Researcher: The target is SecG from Pasteurellaceae, a subunit of the preprotein translocase that moves proteins across the cell membrane.

Target sequence: MTETISVNHHTFQTLAIQSLRYCMGRRTFAVIDCVEFIREHWQDLTKHTKAIIIRDLDEALQSHEDDLRDNRGYCYLGDQCDYQKWKNLRKWINSQPSES

The starting minibinder, 94 residues long: SDEFEDFGEDKSDMSEEEELKMLAEIRKIFAKQRKKLEKYKKKGISKKEGKKLVKKLKKIRKKLKKKVGGSQSLRMLIDRLYYALLILVIKLVN

Modelled complex:
């Protein structure tokens, strides 16, 4: 990084994690924006941040599926369309190169 | 200095219609900046040009955050777009 311009990489990683956690179960525009951000910048995320995102997605998808199984009036990730957006993100992540 | 915002509870009084209008405005402003930067992908930019662009992006971020107030969804969107452009500036600096 040059002395002229820098990005605080910790801040960027934290923003990705916080966006994920905040946007789950929120308005559809927030879901769309968060998914697009994570996809576009996946290669800019550290291994640690990627692991957190995967864990959080897996837990959230399971919670939503449990809500459906239990016939609850409200599901964790909102409606089926928003749930599918998160599920598609998780599937897309599986298609990305592993760094291990 | 790039200060990280710790995003709390959404305290916006905006209606959904108002939020969607602000969403479109925010996306348009940052898309314009991204389009300008992408013209330099082959040539790159100087360190001086990069500093000037960062100052401009910081002003845009501050102004937009003032307009959206306590809408955490929009404040997060502003920061996602802002930091994505900072990364692009760094990649373009020779």
């Amino acid at each position: 990084m040059t002395e002229t311009i820098s990005v605080n990489h910790h801040t960027f990683q934290t923003l990705a994690i916080q966006s994920l956690r905040y946007c789950m179960g929120r308005r559809t525009f927030a879901v769309i924006d968060c998914v697009e951000f994570i996809r576009e910048h996946w290669q800019d995320l550290t291994k640690h941040t990627k692991a957190i995102i995967i864990r959080d997605l897996d837990e959230a998808l399971q919670s939503h599926e449990d809500d459906l199984r239990d016939n609850r009036g409200y599901c964790y990730l909102g409606d089926q369309c928003d749930y599918q957006k998160w599920k598609n993100l998780r599937k897309w992540i599986n298609s990305q190169p592993s760094e291990s | 200095s790039d200060e990280f915002e710790d995003f709390g509870e959404d305290k916006s009084d905006m209606s959904e219609e108002e939020e969607l209008k602000m969403l479109a405005e925010i996306r348009k402003i940052f898309a314009k900046q991204r389009k300008k930067l992408e013209k330099y992908k082959k040539k790159g930019i100087s360190k001086k040009e990069g500093k000037k662009l960062v100052k401009k992006l910081k002003k845009i971020r501050k102004k937009l955050k003032k307009k959206v107030g306590g809408s955490q969804s929009l404040r997060m969107l502003i920061d996602r777009l802002y930091y994505a452009l900072l990364i692009l500036v760094i990649k373009l600096v020779n």

Where do they meet?

Modeller: The site is mostly helical, including target Phe12, Leu15, Ser19, Tyr22, Asp33, Phe37 and His41, with loops around Ile5 and Phe29. The binder lays helix 3 along it, flanked by helix 1 and its opening loop. All structures here are computed, and every effect on binding is an estimate that no experiment has checked.

Researcher: What does Leu86Met do in the first round?

Modeller: It is predicted to be tolerated, with no real gain, so the start remains the working design. Either side chain rests against target Val7 from helix 3, so one hydrophobic contact simply replaces another.

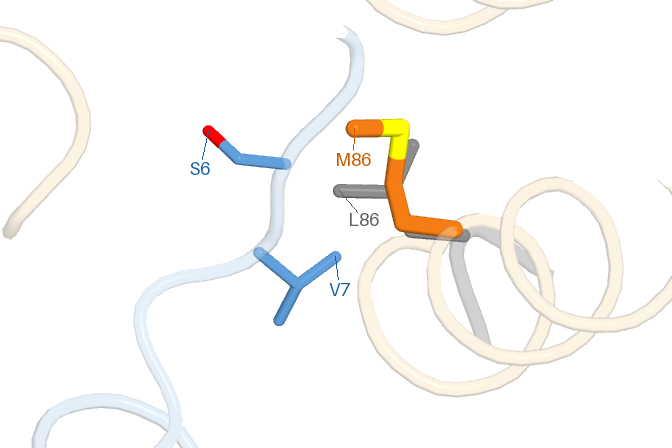
Leu86Met near target Ser6 and Val7, with the old side chain gray, the new one orange and target residues blue. Here and below, any dashes link polar atoms that lie close in one sampled model; the text follows the consensus of the predictions, so the two can differ.

Researcher: And Arg80Leu, in the middle of helix 3?

Modeller: That variant is predicted to bind more tightly and becomes the working design. Arginine touches target Leu15 and Phe37 and hydrogen-bonds to Ser19. Leucine gives up the hydrogen bond but contacts all three, plus target Asp33 and Cys34. This largely nonpolar patch probably suits a hydrophobic side chain better than a long, charged one.

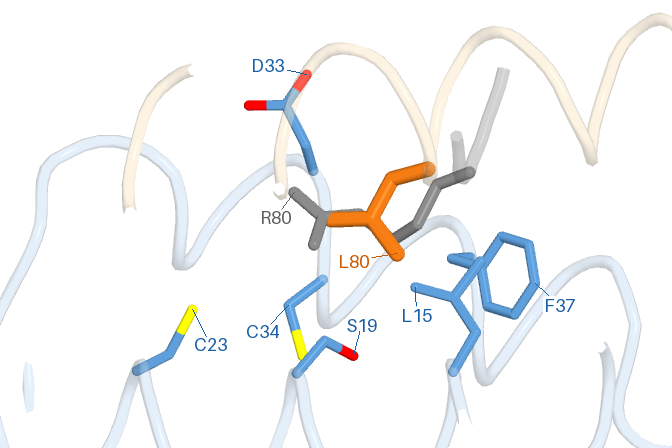
Arg80Leu among target Leu15, Ser19, Asp33, Cys34 and Phe37.

Researcher: What about Ala84Ser, one turn along?

Modeller: It is expected to enhance affinity, and it is kept. Alanine only touches target His41. Serine retains that contact, reaches target Phe37 and hydrogen-bonds to Glu40 and His41. Its small hydroxyl seems well matched to the polar rim of the patch.

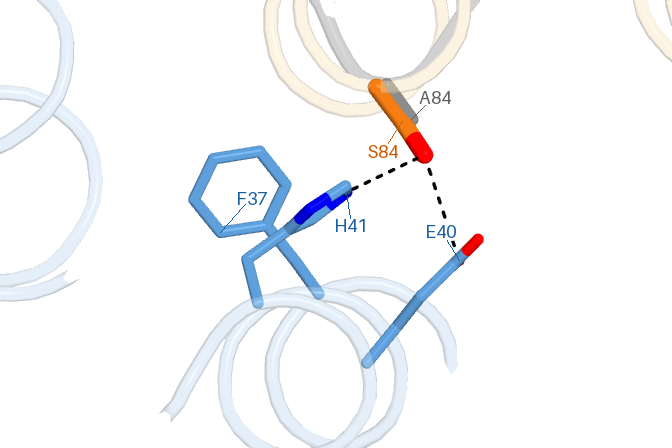
Ala84Ser with target Phe37, Glu40 and His41.

Researcher: How does Lys47Leu/Ile90Gln/Lys91Ser fare?

Modeller: The set is predicted to be advantageous, and all three changes carry forward. On helix 2, Leu47 lies along target Glu3, Thr4 and Ile5, where lysine meets only Thr2. On helix 3, Gln90 trades packing against target Ser6 and Val7 for a hydrogen bond to the Ile5 backbone. Ser91 loses the salt bridge to target Asp44. A better hold on the target's N-terminal loop may outweigh that loss, but no single change can take the credit.

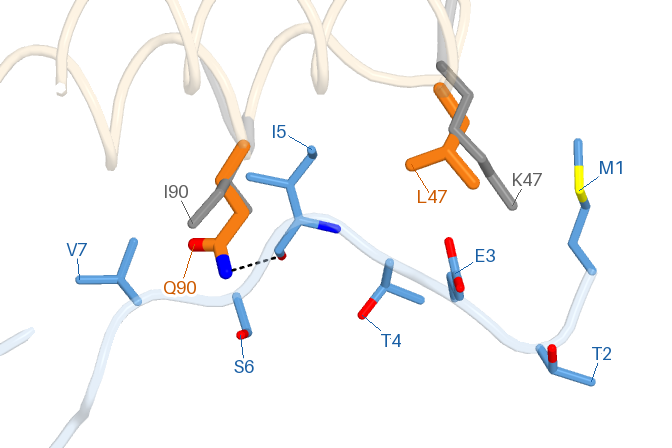
Ile90Gln and Lys47Leu beside target residues Met1 through Val7.

Researcher: What happens with Glu3Asp/Glu16Lys/Arg27Tyr?

Modeller: The variant is predicted to bind far more weakly and is dropped. On helix 1, Arg27 forms a salt bridge with target Asp33 and a hydrogen bond to the Phe29 backbone. Tyrosine hydrogen-bonds to that aspartate but supplies neither the charge nor the backbone link. Binder residue 16 also leaves target Phe29, and binder residue 3 loses a faint contact with target Thr11. A loosened helix 1 is a plausible cause.

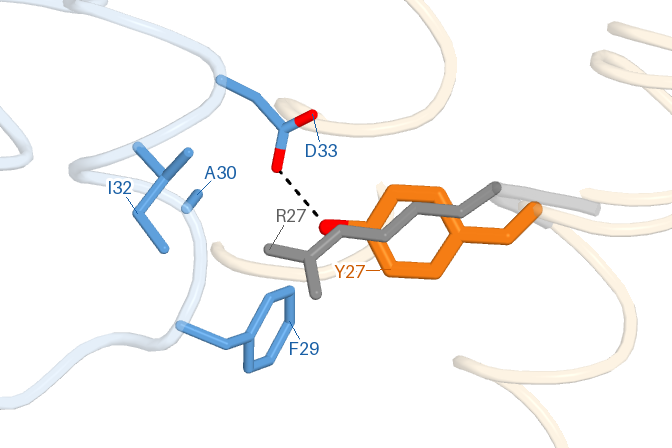
Arg27Tyr near target Phe29, Ala30, Ile32 and Asp33.

Researcher: And Leu23Ala/Ser73Lys?

Modeller: Predicted affinity is about the same, so the working design stands. Alanine on helix 1 still touches target Phe29, while lysine on helix 3 extends serine's contact with target Tyr22 to Thr28 and Phe29. The shorter and longer side chains may offset each other, or neither may matter much.

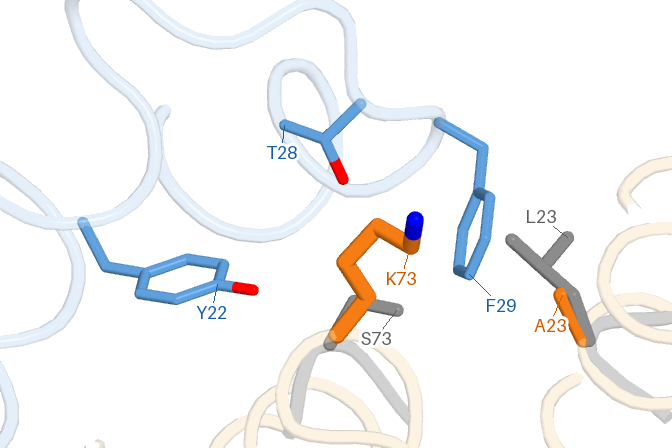
Ser73Lys and Leu23Ala around target Tyr22, Thr28 and Phe29.

Researcher: What does Met76His/Leu77Asp/Leu81Lys do on helix 3?

Modeller: It is expected to reduce affinity and is not kept. Methionine spans target Ser19, Tyr22 and Cys23, whereas histidine reaches only Ser19. Binder Asp77 replaces a leucine against target Asp33, bringing two negative charges together. Binder Lys81 gains a salt bridge to that same target residue, apparently too little to repay the repulsion and lost packing.

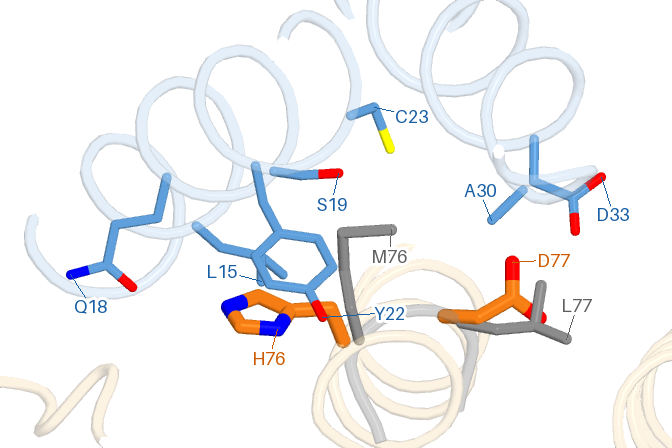
Met76His and Leu77Asp with target Ser19, Tyr22, Cys23 and Asp33.

Researcher: How about Leu80His/Gln90Leu?

Modeller: This pair is predicted to be strongly damaging, so both are discarded. Histidine keeps most of leucine's neighbours and hydrogen-bonds to target Ser19, but loses Asp33. Leu90 covers target Ile5, Ser6 and Val7 without glutamine's backbone hydrogen bond. Burying a polar ring may be costly, as may losing that bond, though the contacts alone hardly explain so large a drop.

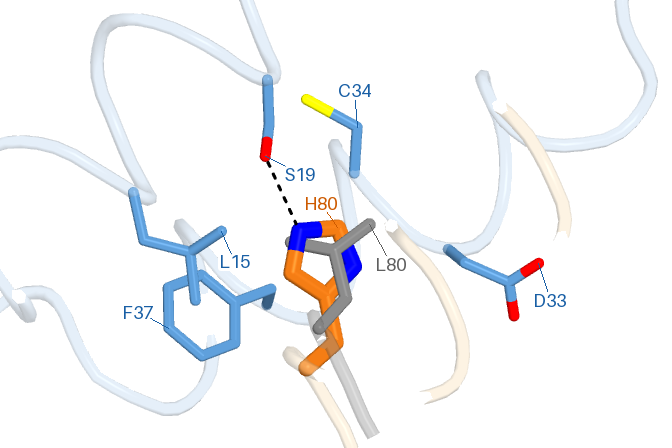
Leu80His among target Leu15, Ser19, Asp33, Cys34 and Phe37.

Researcher: What comes of Phe7Asp/Gly50Ile?

Modeller: It is predicted to bind much more weakly, and the working design stays. In the binder's opening loop, Phe7 lies against target Leu15, Gln18 and Tyr22, while aspartate finds no lasting partner. Position 50 on helix 2 only grazes target Ile5 either way, but nearby binder Leu47 loses its hold on the target loop. Both the missing ring and the added bulk could contribute.

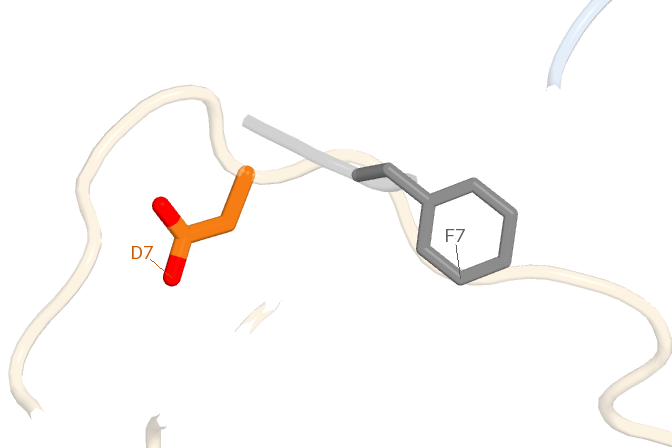
Phe7Asp, with the old binder laid onto the new pose and no target residue close enough to draw.

Researcher: And the round with Asp10Lys/Leu80Glu/Tyr83His?

Modeller: Affinity is expected to fall sharply, so none is adopted. The binder settles in a different pose. Glu80 touches only target Phe12 and Leu15, and His83 meets target Phe37 instead of tyrosine's partners, Thr11 and Leu15. Binder loop residue 10 loses a marginal contact with target Tyr22. A carboxylate probably suits the nonpolar patch poorly, but three changes and a shifted pose leave the cause uncertain.

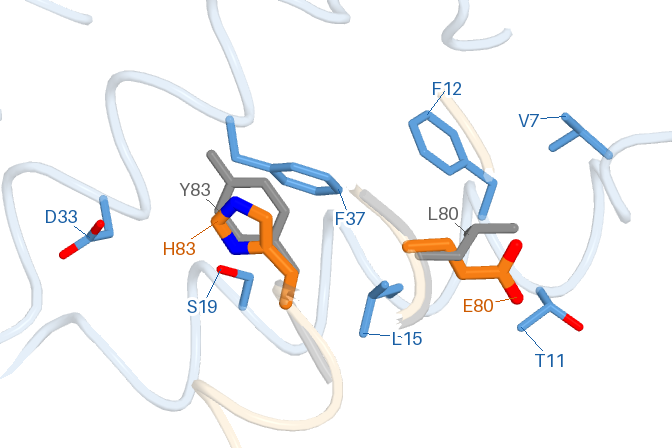
Leu80Glu and Tyr83His near target Thr11, Phe12, Leu15 and Phe37, with the old binder laid onto the new pose.

Researcher: What about Leu20Phe/Leu47Phe/Leu80Lys?

Modeller: It is predicted to be very damaging and is set aside. Again the pose differs. Residue 20 on helix 1 loses target Phe29, binder Phe47 sits at target Thr28 and Phe29 instead of the N-terminal loop, and Lys80 retains only target Leu15. This fits the idea that position 80 disfavors either charge, although the two larger rings may share the blame.

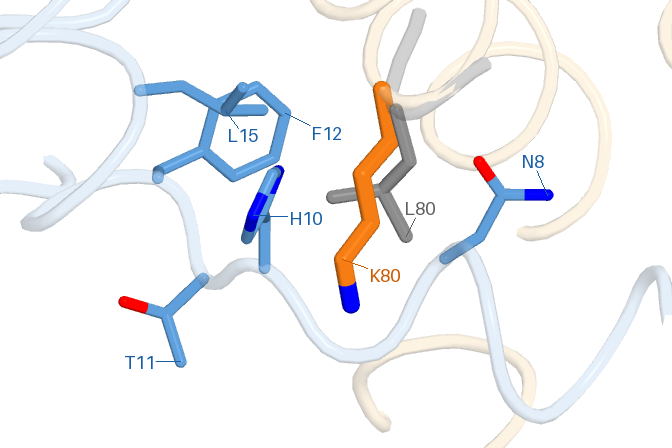
Leu80Lys near target Thr11, Phe12 and Leu15, with the old binder laid onto the new pose.

Researcher: How does Lys51His fare, on helix 2?

Modeller: The variant is predicted to bind more weakly, so lysine stays. Lysine forms a salt bridge with target Glu3 and leans on Ile5, while histidine holds neither. Its shorter, mostly uncharged side chain presumably lacks both the reach and the attraction.

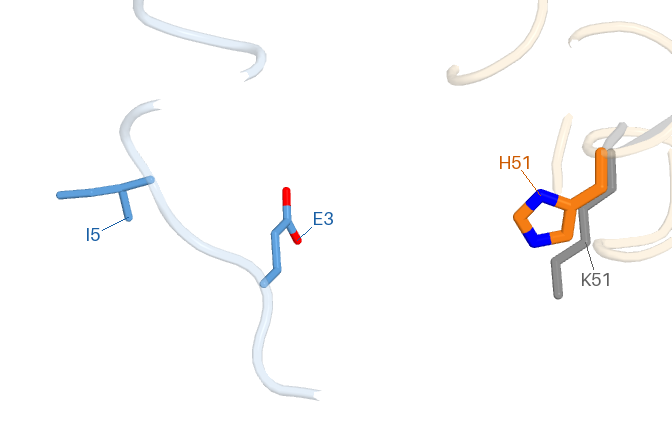
Lys51His with target Glu3 and Ile5.

Researcher: And Leu80Val?

Modeller: That change is expected to reduce affinity greatly, and leucine is retained. Valine still meets target Leu15 and Phe37 but no longer reaches Ser19, Asp33 or Cys34. As the only change in this round, it suggests that being hydrophobic is not enough. Valine is shorter and branches next to the backbone, so it probably leaves the patch underfilled.

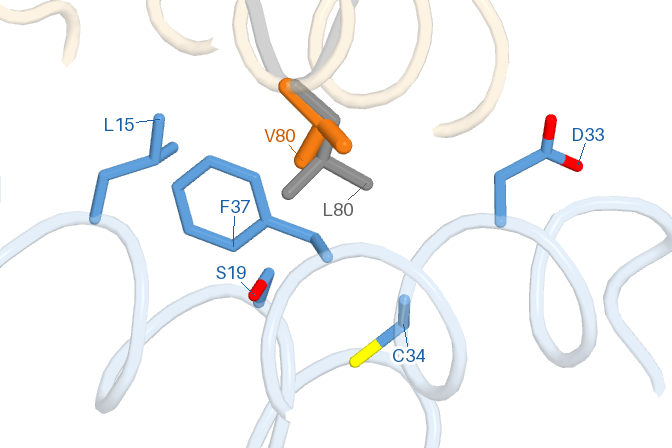
Leu80Val with target Leu15, Ser19, Asp33, Cys34 and Phe37.

Researcher: What does Asp79Leu/Ser91Lys do?

Modeller: The pair is predicted to be advantageous and enters the working design. On helix 3, residue 79 touches target Leu15 before and after, but now offers that nonpolar side chain a hydrocarbon instead of a carboxylate. Lys91 restores the starting salt bridge to target Asp44. Either could help, and this round does not separate them.

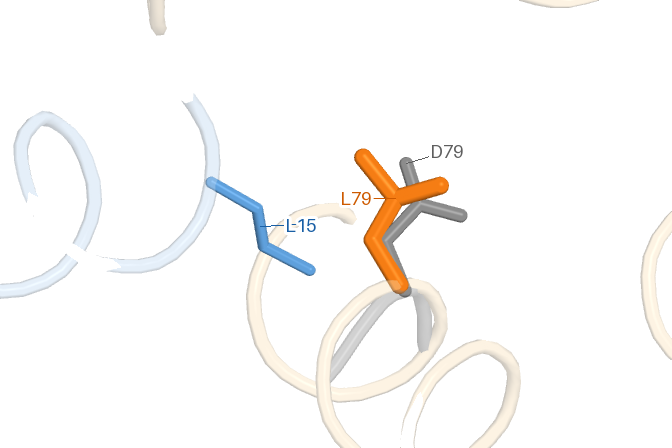
Asp79Leu beside target Leu15.

Researcher: How about Phe4Asn/Leu23Phe?

Modeller: It is predicted to be tolerated but no better, and is not carried forward. Binder Phe4 covers target Thr11, Thr14, Leu15 and Gln18, all of which asparagine gives up. On helix 1, Phe23 keeps target Phe29 and adds Ala30. That may compensate, or the ring at position 4 may matter less than its contacts suggest.

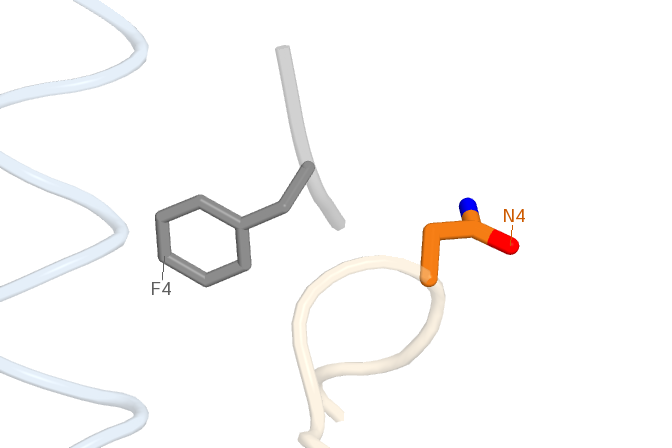
Phe4Asn, with the old binder laid onto the new pose and no target residue near enough to show.

Researcher: And Leu80Ile/Ile87Phe?

Modeller: This variant is predicted to bind far more weakly and is dropped. Ile80 keeps target Leu15, Asp33 and Phe37 but misses Ser19 and Cys34. Further along helix 3, Phe87 retains target Val7, Phe12 and His41 and adds Asp44. Isoleucine branches as valine does, which points to shape at position 80, though crowding by the new ring cannot be excluded.

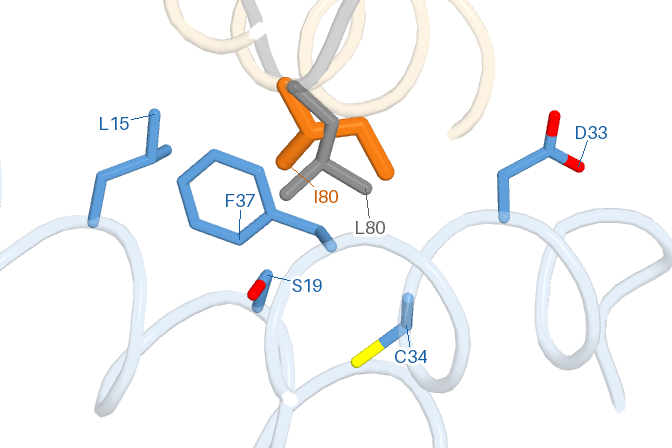
Leu80Ile among target Leu15, Ser19, Asp33, Cys34 and Phe37.

Researcher: What happens with Glu3Asp/Leu80Arg?

Modeller: It is expected to reduce affinity, leaving the working design as it is. The shorter binder Asp3 loses a hydrogen bond to target Thr11. Arg80 regains its hydrogen bond to target Ser19 but gives up packing against Asp33 and Cys34. That agrees with the earlier comparison of arginine and leucine, although both changes may contribute here.

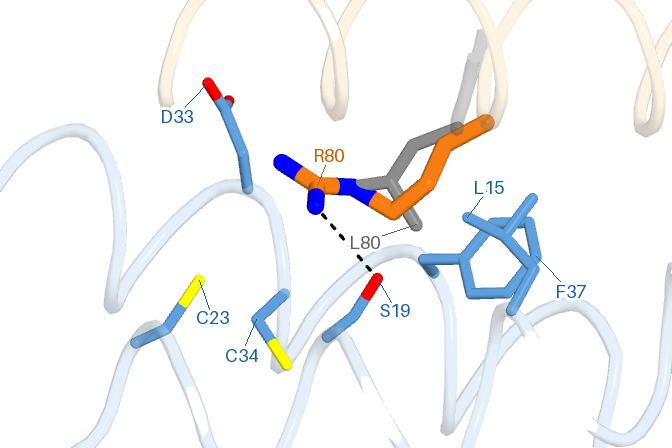
Leu80Arg with target Leu15, Ser19, Asp33, Cys34 and Phe37.

Researcher: Which design is best overall?

Modeller: The one carrying Lys47Leu/Asp79Leu/Arg80Leu/Ala84Ser/Ile90Gln, with Lys91 as in the start. It is predicted to bind far more tightly than the starting design, and its interface is modelled with confidence.

Its sequence: SDEFEDFGEDKSDMSEEEELKMLAEIRKIFAKQRKKLEKYKKKGISLKEGKKLVKKLKKIRKKLKKKVGGSQSLRMLILLLYYSLLILVQKLVN

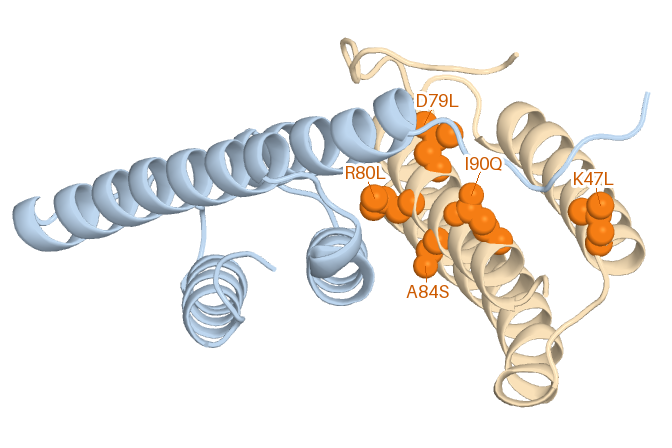
The whole final complex, with the target pale blue, the binder pale orange and side chains that differ from the start as orange spheres.

Researcher: So what does this target want from a binder?

Modeller: The predictions favor a helix 3 with a nonpolar centre and polar edges. The clearest preference is Leu80, spanning target Leu15, Ser19, Asp33, Cys34 and Phe37. Around it, binder Met76, Leu77, Leu79, Tyr83 and Ile87 provide packing. At the edges, they favor a small hydroxyl at position 84 for target Glu40 and His41, and lysine at 51 for target Glu3.

With less certainty, because the changes come in groups, they also favor binder Arg27 and Lys91 opposite target Asp33 and Asp44, an aromatic ring at position 7, and Leu47 with Gln90 along the target's N-terminal loop. They argue against charged, polar or beta-branched side chains at position 80, an acid facing target Asp33, and changes that strip away the packing of binder Phe7 or Met76.